# Mutations in a nanobody designed against a PepSY domain-containing protein

The target is a PepSY domain-containing protein from Methylocystaceae.

Target sequence: MARRADPSGGVDCLNGREARRAIAEKRAVTLAQALRTARDAWPGEVIDYRLCTYDGRVAYELTLLADDGRVGRVRVSASDGALLGVR

Starting nanobody, numbered sequentially along the chain: QVQLVQSGGGLVQAGGSLRLSCAASVRLFDLFVVGWYRQAPGKQRELVADILFDGNANYADSGKGRFTISRDNAKNTVYLQMNRLKPEDTAVYYCHAIAGFRGIPNAWGQGTQVTVSS

This is the structural model for those sequences.
Amino acid sequence: MARRADPSGGVDCLNGREARRAIAEKRAVTLAQALRTARDAWPGEVIDYRLCTYDGRVAYELTLLADDGRVGRVRVSASDGALLGVR
Amino acid sequence: QVQLVQSGGGLVQAGGSLRLSCAASVRLFDLFVVGWYRQAPGKQRELVADILFDGNANYADSGKGRFTISRDNAKNTVYLQMNRLKPEDTAVYYCHAIAGFRGIPNAWGQGTQVTVSS
Repeated sequence: MARRADPSGGVDCLNGREARRAIAEKRAVTLAQALRTARDAWPGEVIDYRLCTYDGRVAYELTLLADDGRVGRVRVSASDGALLGVR
Repeated sequence: QVQLVQSGGGLVQAGGSLRLSCAASVRLFDLFVVGWYRQAPGKQRELVADILFDGNANYADSGKGRFTISRDNAKNTVYLQMNRLKPEDTAVYYCHAIAGFRGIPNAWGQGTQVTVSS
């Protein structure tokens, strides 16, 4: 199975098989937990998510749409649910 | 490739109920986040409810307490049960799926009209 090209260099997003494995092996907190962290930083509805690696560590990349139409991108550590960044 | 086929909808009197269905022809459906959105004439499309791949649901205030989202992963289907319908619930309803992994684009269903008469 082919991997999607990394749009930001040094970031590699998981395919479906890899994502299922990461979740099944409990190497990733639940999406619900990740969303709680993300929404505390950027209140909004989830319109996209991806599991990706950053320097060998797995994180959720969450895209949230605020009521006023602004889009936030929030990175949350998959291992412990900690906020890693908002942009 | 994700294809979402919606069913249900139609005309119902106020106070009535409808159940919308969104069936996906896709592998790994149990990893998808699926939401129901609606768009009334002259208004922006708005979230009604979504359900995470682990079953956790979130509801917009407009339908909270009246609408229930659920999923049946064995059938690759998500449902929106709408009870105590009001004329202001009249809209085209869309399901939307987020795969959460590389190689599978997000997808929208074709839309289903719900009309609630007084």

All structures and outcomes here are computed predictions that have not been tested experimentally.

## Trial 1: L52H

Binder Leu52, in CDR2, rests against target Leu31, Ala32 and Leu35. Following L52H, the target is predicted to be bound worse than by the starting design. The variant cannot be placed reliably, so no contacts explain the result in this sequence. The starting design remains the current lead.

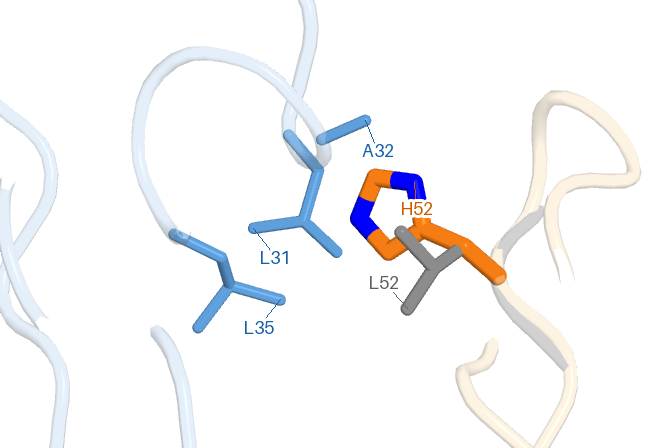
L52H overlaid on the earlier pose, with the old side chain gray, the new one orange and target Leu31, Ala32 and Leu35 blue. Throughout, dashed lines are the polar contacts of just the one model drawn; the discussion ignores those that don't recur across predictions.

## Trial 2: V33M

Binder Val33, in CDR1, touches target Tyr49. Should the binder carry V33M, its affinity is expected to rise. Met33 keeps that contact and also reaches target Leu31 and Leu35, although binder Leu47 leaves target Glu45. The longer, flexible side chain probably fills this hydrophobic patch more completely. V33M is carried forward.

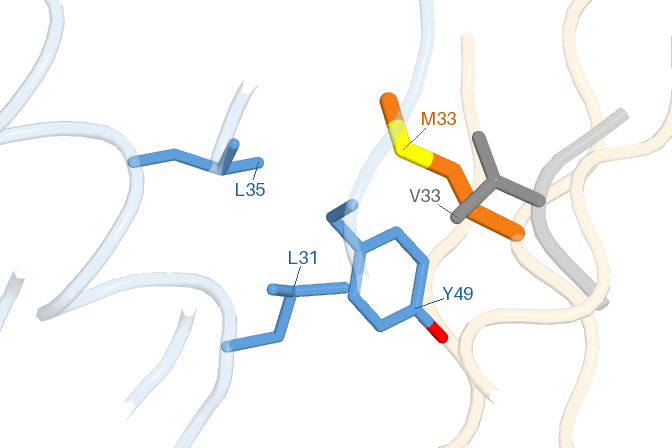
V33M beside target Leu31, Leu35 and Tyr49.

## Trial 3: M33V and R102G

M33V shortens binder Met33 again. R102G replaces Arg102 in CDR3, which hydrogen-bonds to the backbone of target Cys13 and Leu14 and touches Asn15. The predicted verdict for the pair is worse binding than the current lead. No dependable pose emerges. Undoing V33M could account for the decline by itself, so the effect of glycine is unresolved.

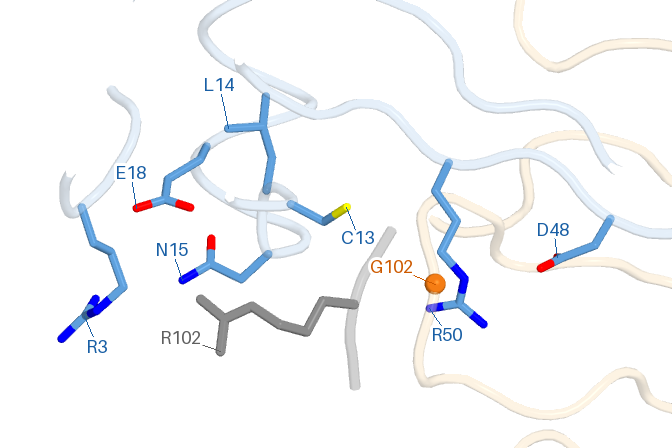
R102G overlaid on the earlier pose, near target Cys13, Leu14, Asn15 and Arg50.

## Trial 4: R102Y

Binder Arg102, lying along target Cys13 to Asn15, now changes alone. For the R102Y variant, the computed strength of binding shrinks sharply. Its placement is uncertain, but a broad, rigid ring may fit poorly where the flexible arginine runs close to the target backbone.

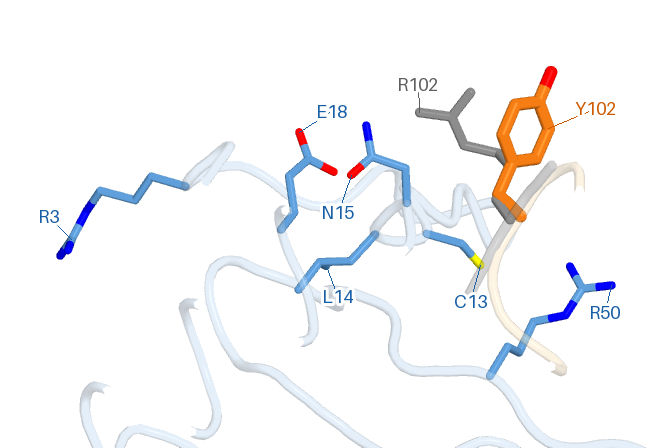
R102Y near target Cys13, Leu14, Asn15 and Glu18.

## Trial 5: D30Y

Binder Asp30, in CDR1, forms a salt bridge with target Arg20. Following D30Y, the target is predicted to be bound far worse than by the current lead. The complex is poorly defined. Tyrosine cannot preserve the charge pairing, and its bulk may also crowd the loop.

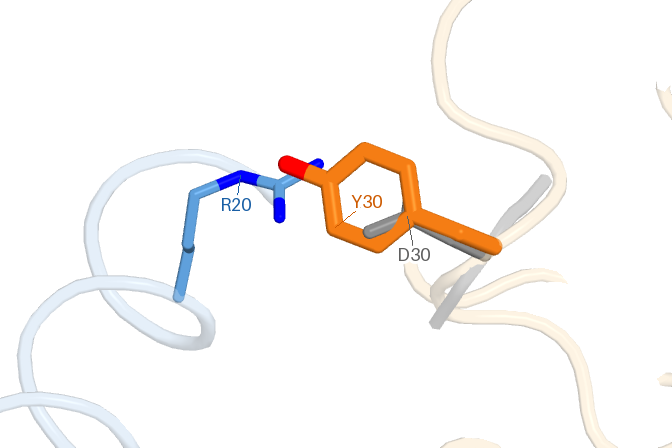
D30Y overlaid on the earlier pose, beside target Arg20.

## Trial 6: F53L

Binder Phe53, in CDR2, sits against target Ile23 and Leu31. Should the binder carry F53L, its affinity is expected to fall steeply. No clear binding mode results. Leucine is still hydrophobic, which suggests that this surface needs the reach or flat shape of the ring.

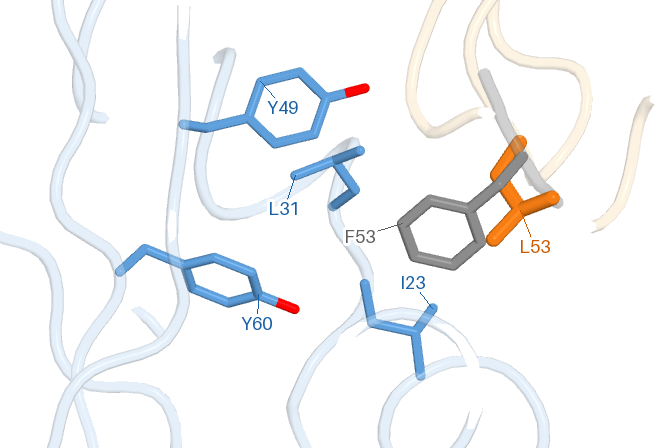
F53L among target Ile23, Leu31, Tyr49 and Tyr60.

## Trial 7: L31Y

Binder Leu31, in CDR1, leans on target Arg20 and hydrogen-bonds through its backbone to target Tyr49. In short, L31Y is predicted to bind much worse. The new contacts cannot be assigned. Since tyrosine offers the same backbone groups, its larger side chain is the likelier difficulty against the target helix.

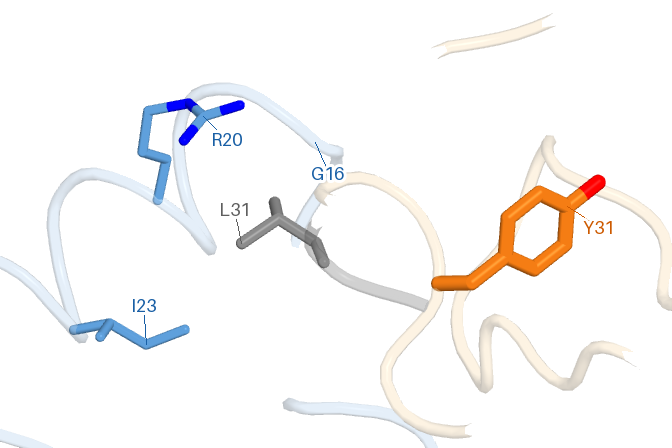
L31Y overlaid on the earlier pose, near target Gly16, Arg20 and Ile23.

## Trial 8: L28M and F53M

Methionine replaces both binder Leu28, which touches target Gly16 from CDR1, and binder Phe53, which touches target Ile23 and Leu31. For this variant, the modelled strength of binding shrinks.

Met28 reaches target Gly16 and Arg17, while Met53 meets target Leu31 and Tyr49 but misses Ile23. Binder Leu47 regains target Glu45, and binder Arg102 forms a salt bridge with target Asp12. However, binder Met33 and Asn56 lose target Tyr49 and Ala32, respectively. Removing the ring may outweigh the gains, but neither mutation is isolated.

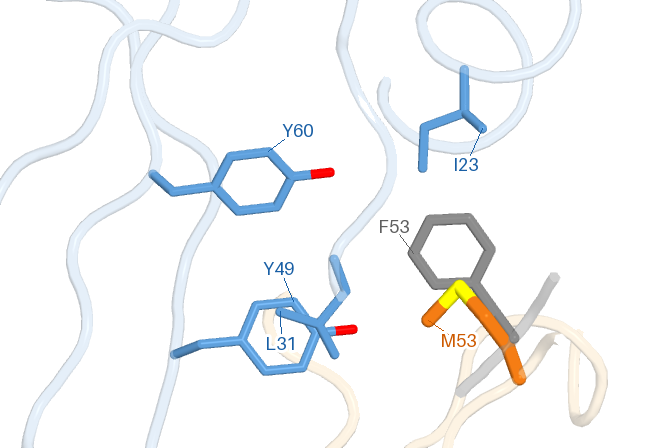
F53M among target Ile23, Leu31, Tyr49 and Tyr60.

## Trial 9: N106D

Binder Asn106, in CDR3, hydrogen-bonds to target Asp48. Following N106D, the target is predicted to be bound far worse than by the current lead. The pose is unresolved. Aspartate lacks the amide's hydrogen-bond donor and would probably be repelled by the target's carboxylate.

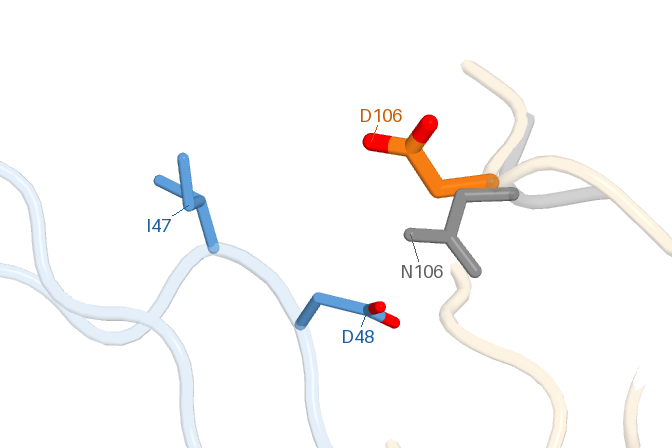
N106D overlaid on the earlier pose, beside target Ile47 and Asp48.

## Trial 10: M33A and I98L

Binder Met33 covers target Leu31, Leu35 and Tyr49, while Ile98 in CDR3 lies along the target strand at Ile47, Asp48 and Tyr49. Should the binder carry M33A and I98L, its affinity is expected to drop greatly. No trustworthy complex is obtained. Alanine probably leaves the hydrophobic patch underfilled, and leucine's different branching may suit the strand less well, but their effects cannot be separated.

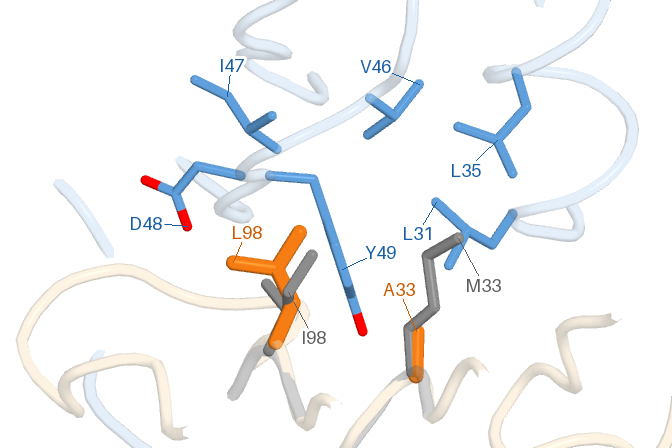
M33A and I98L overlaid on the earlier pose, near target Leu31, Leu35 and Val46 to Tyr49.

## Trial 11: N56L

Binder Asn56, in CDR2, touches target Ala32. The predicted verdict for N56L is worse binding. With the variant's position in doubt, the cause is unclear, although this spot may be too exposed to reward a hydrophobic side chain.

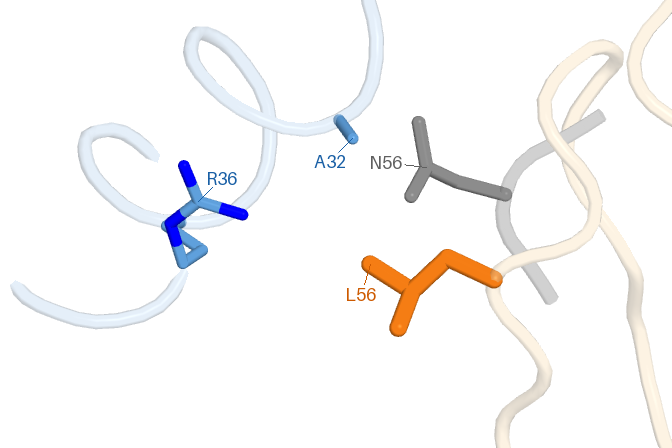
N56L near target Ala32 and Arg36.

## Trial 12: N106R

Binder Asn106, the hydrogen-bond partner of target Asp48, becomes arginine. For the N106R variant, the computed strength of binding shrinks greatly. No well-defined pose forms despite the complementary charge. Together with N106D, this suggests that a compact, neutral amide suits the site better than either charge.

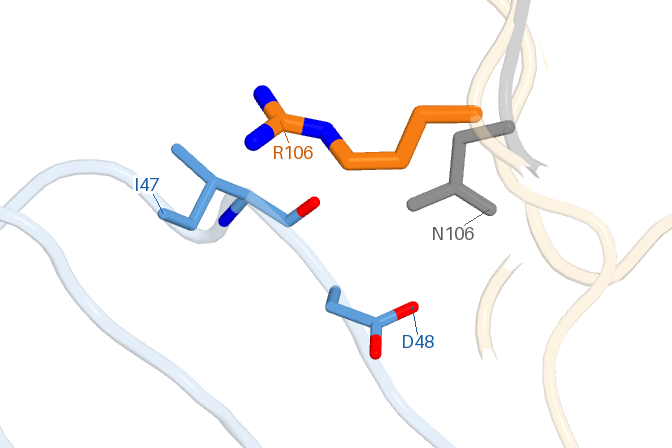
N106R overlaid on the earlier pose, beside target Ile47 and Asp48.

## Trial 13: L52H

Binder Leu52, against target Leu31, Ala32 and Leu35, again becomes histidine, now with Met33 in the binder. Following L52H, the target is predicted to be bound far better than by the current lead.

His52 touches the same residues as leucine. Binder Tyr37 loses its hydrogen bond to target Glu45, and binder Asn56 and Ile98 lose target Ala32 and Ile47, respectively, so the contacts do not explain the gain. The only difference from trial 1 is Met33, which may help seat the flat, partly polar ring on the same target helix. L52H joins V33M in the current lead.

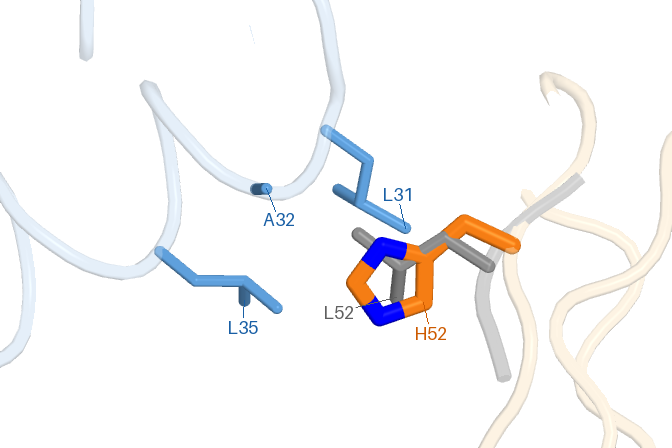
L52H beside target Leu31, Ala32 and Leu35.

## Trial 14: A99R

Binder Ala99, in CDR3, only grazes target Tyr49. Should the binder carry A99R, its affinity is expected to fall sharply. The variant has no reliable placement. Arginine may be too large this close to the strand, and target Arg50 could repel it.

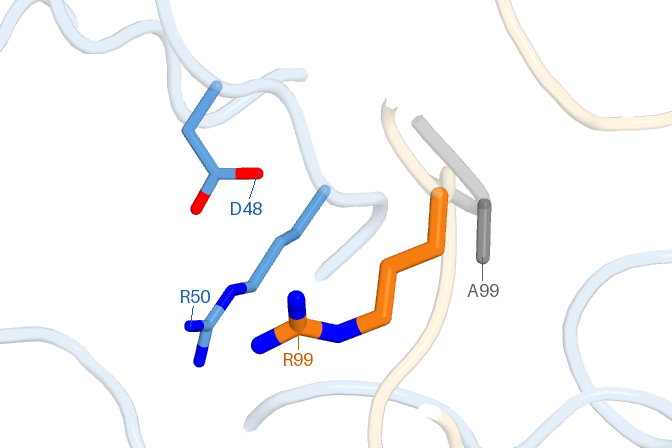
A99R near target Asp48 and Arg50.

## Trial 15: D30W

Binder Asp30 still pairs with target Arg20 in the current lead. In short, D30W is predicted to bind much worse. As with tyrosine, the arrangement is uncertain, and exchanging a small acid for a bulky aromatic group plausibly costs both charge pairing and fit.

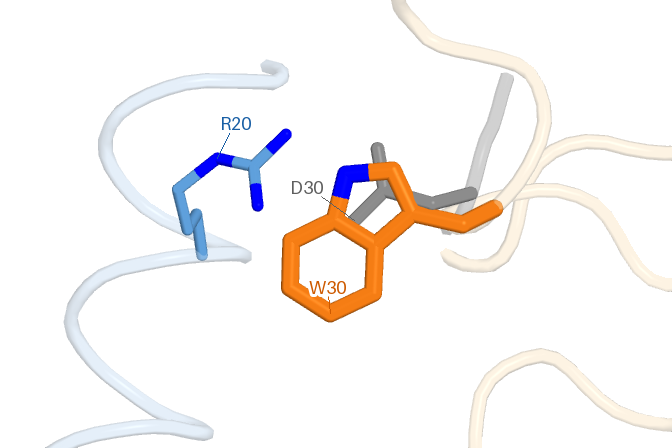
D30W overlaid on the earlier pose, beside target Arg20.

## Trial 16: G100P

Binder Gly100, in CDR3, shares a backbone-to-backbone hydrogen bond with target Leu51. For the G100P variant, the modelled strength of binding shrinks. Pro100 keeps that bond and adds packing against target Tyr49 and Leu51, while binder Leu31 gains target Ala19. These contacts do not account for the decline, though proline's restricted backbone may strain the loop.

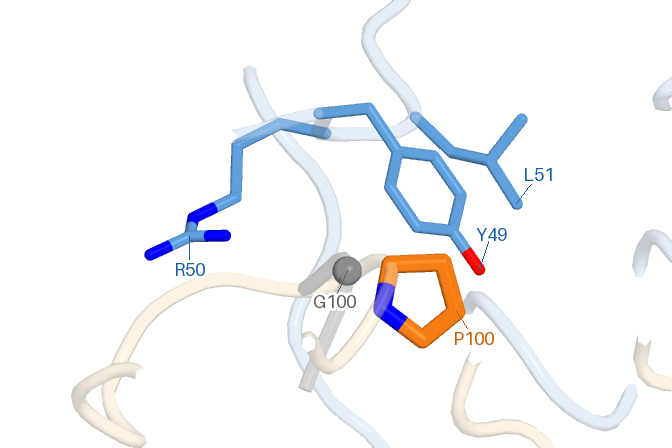
G100P beside target Tyr49, Arg50 and Leu51.

## Trial 17: F53L

Binder Phe53, now next to His52, still contacts target Ile23 and Leu31. Following F53L, the target is predicted to be bound far worse than by the current lead. The pose is again undetermined. The same result in two backgrounds strengthens the inference that the aromatic ring matters.

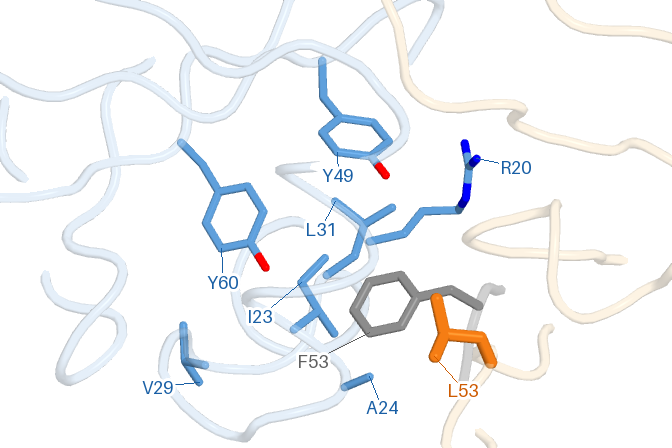
F53L near target Arg20, Ile23, Leu31 and Tyr49.

## Trial 18: F101D

Binder Phe101, in CDR3, covers target Asn15, Gly16 and Ala19 at the start of a helix. Should the binder carry F101D, its affinity is expected to fall steeply.

Asp101 only hydrogen-bonds to the backbone of target Gly16. Binder Gly100 and Arg102 lose their bonds to target Leu51 and Cys13, respectively, binder Leu28 leaves target Gly16, and Arg102 approaches the like-charged target Arg50. New contacts from binder Phe53 to target Arg20 and binder Ile98 to target Val46 do not compensate. The ring probably both buries surface and holds CDR3 in place.

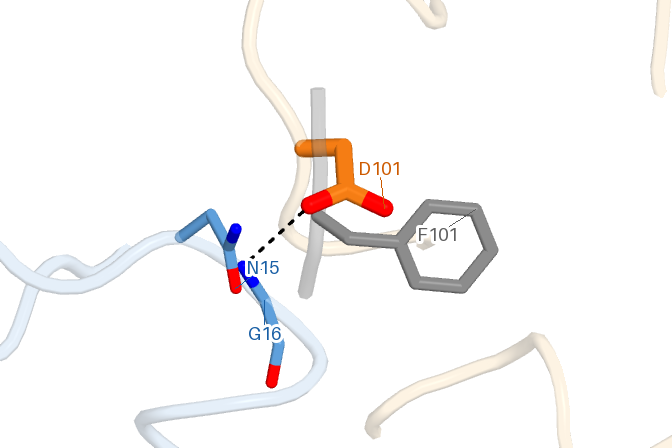
F101D near target Asn15 and Gly16, with the earlier binder overlaid on the new pose.

## Trial 19: A57T and R102G

Binder Ala57, in CDR2, has no persistent target contact, whereas binder Arg102 hydrogen-bonds to target Cys13 and Leu14 and touches Asn15. The predicted verdict for A57T with R102G is much better binding.

Thr57 only brushes target Ala32 and Arg36, and Gly102 scarcely reaches target Arg50, but the binder shifts on the target. Binder Met33 gains contact with target Leu35 relative to the previous pose. In the framework, Tyr37 hydrogen-bonds to the backbone of target Val46, and Gln44 meets target Asp67. Binder Leu28, Asp30 and Ile98 give up target Gly16, Arg20 and Asp48, respectively. The benefit probably comes from this repositioning, although neither mutation can be credited alone. Both are carried forward.

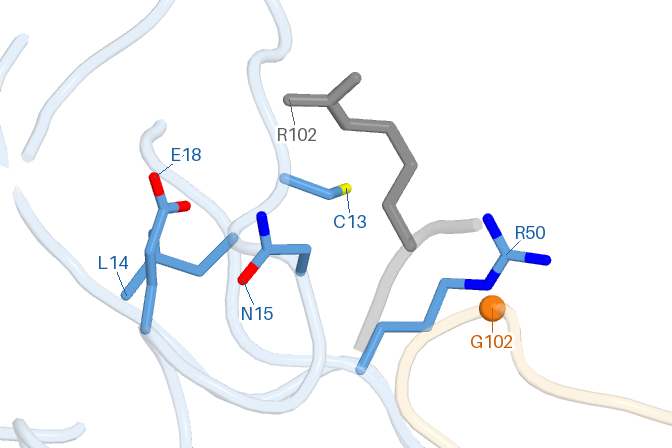
R102G near target Cys13, Leu14, Asn15, Glu18 and Arg50.

## The design with V33M, L52H, A57T and R102G

The best design overall has a confidently modelled interface and is predicted to bind far better than the starting nanobody.

Final sequence: QVQLVQSGGGLVQAGGSLRLSCAASVRLFDLFMVGWYRQAPGKQRELVADIHFDGNTNYADSGKGRFTISRDNAKNTVYLQMNRLKPEDTAVYYCHAIAGFGGIPNAWGQGTQVTVSS

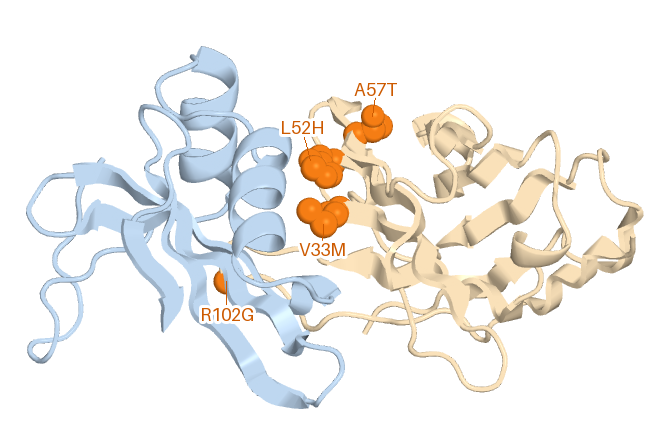
The final complex, with the target pale blue, the binder pale orange and side chains that differ from the start as orange spheres.

## What the predictions favor

The target presents a hydrophobic patch around Ile23, Leu31, Ala32, Leu35 and Tyr49. Against it, the predictions favor a long nonpolar side chain at binder position 33 and an aromatic ring at 53. Histidine at 52, which in the final design also hydrogen-bonds to the backbone of target Ala32, helps alongside binder Met33 but hurts alongside Val33.

The target strand from Glu45 to Arg50 offers both packing and hydrogen bonds. In the final model, binder Ile98, Ala99 and Phe101 bond through their backbones to target Tyr49, and binder Asn106 bonds to the backbone of target Ile47. The favored CDR3 has a small residue at 99, glycine at 100, phenylalanine at 101 and a neutral amide at 106. Glycine at 102 is favored together with threonine at 57. Salt bridges from binder Arg45 to target Glu45 and binder Asp50 to target Arg39 also appear, although no trial tests them.

The predictions disfavor aromatic bulk at binder positions 30, 31 and 102, the charged replacements tried at 99, 101 and 106, proline at 100 and leucine at 56. Added contacts alone do not ensure better predicted binding, and a mutation's value can change with its neighbors.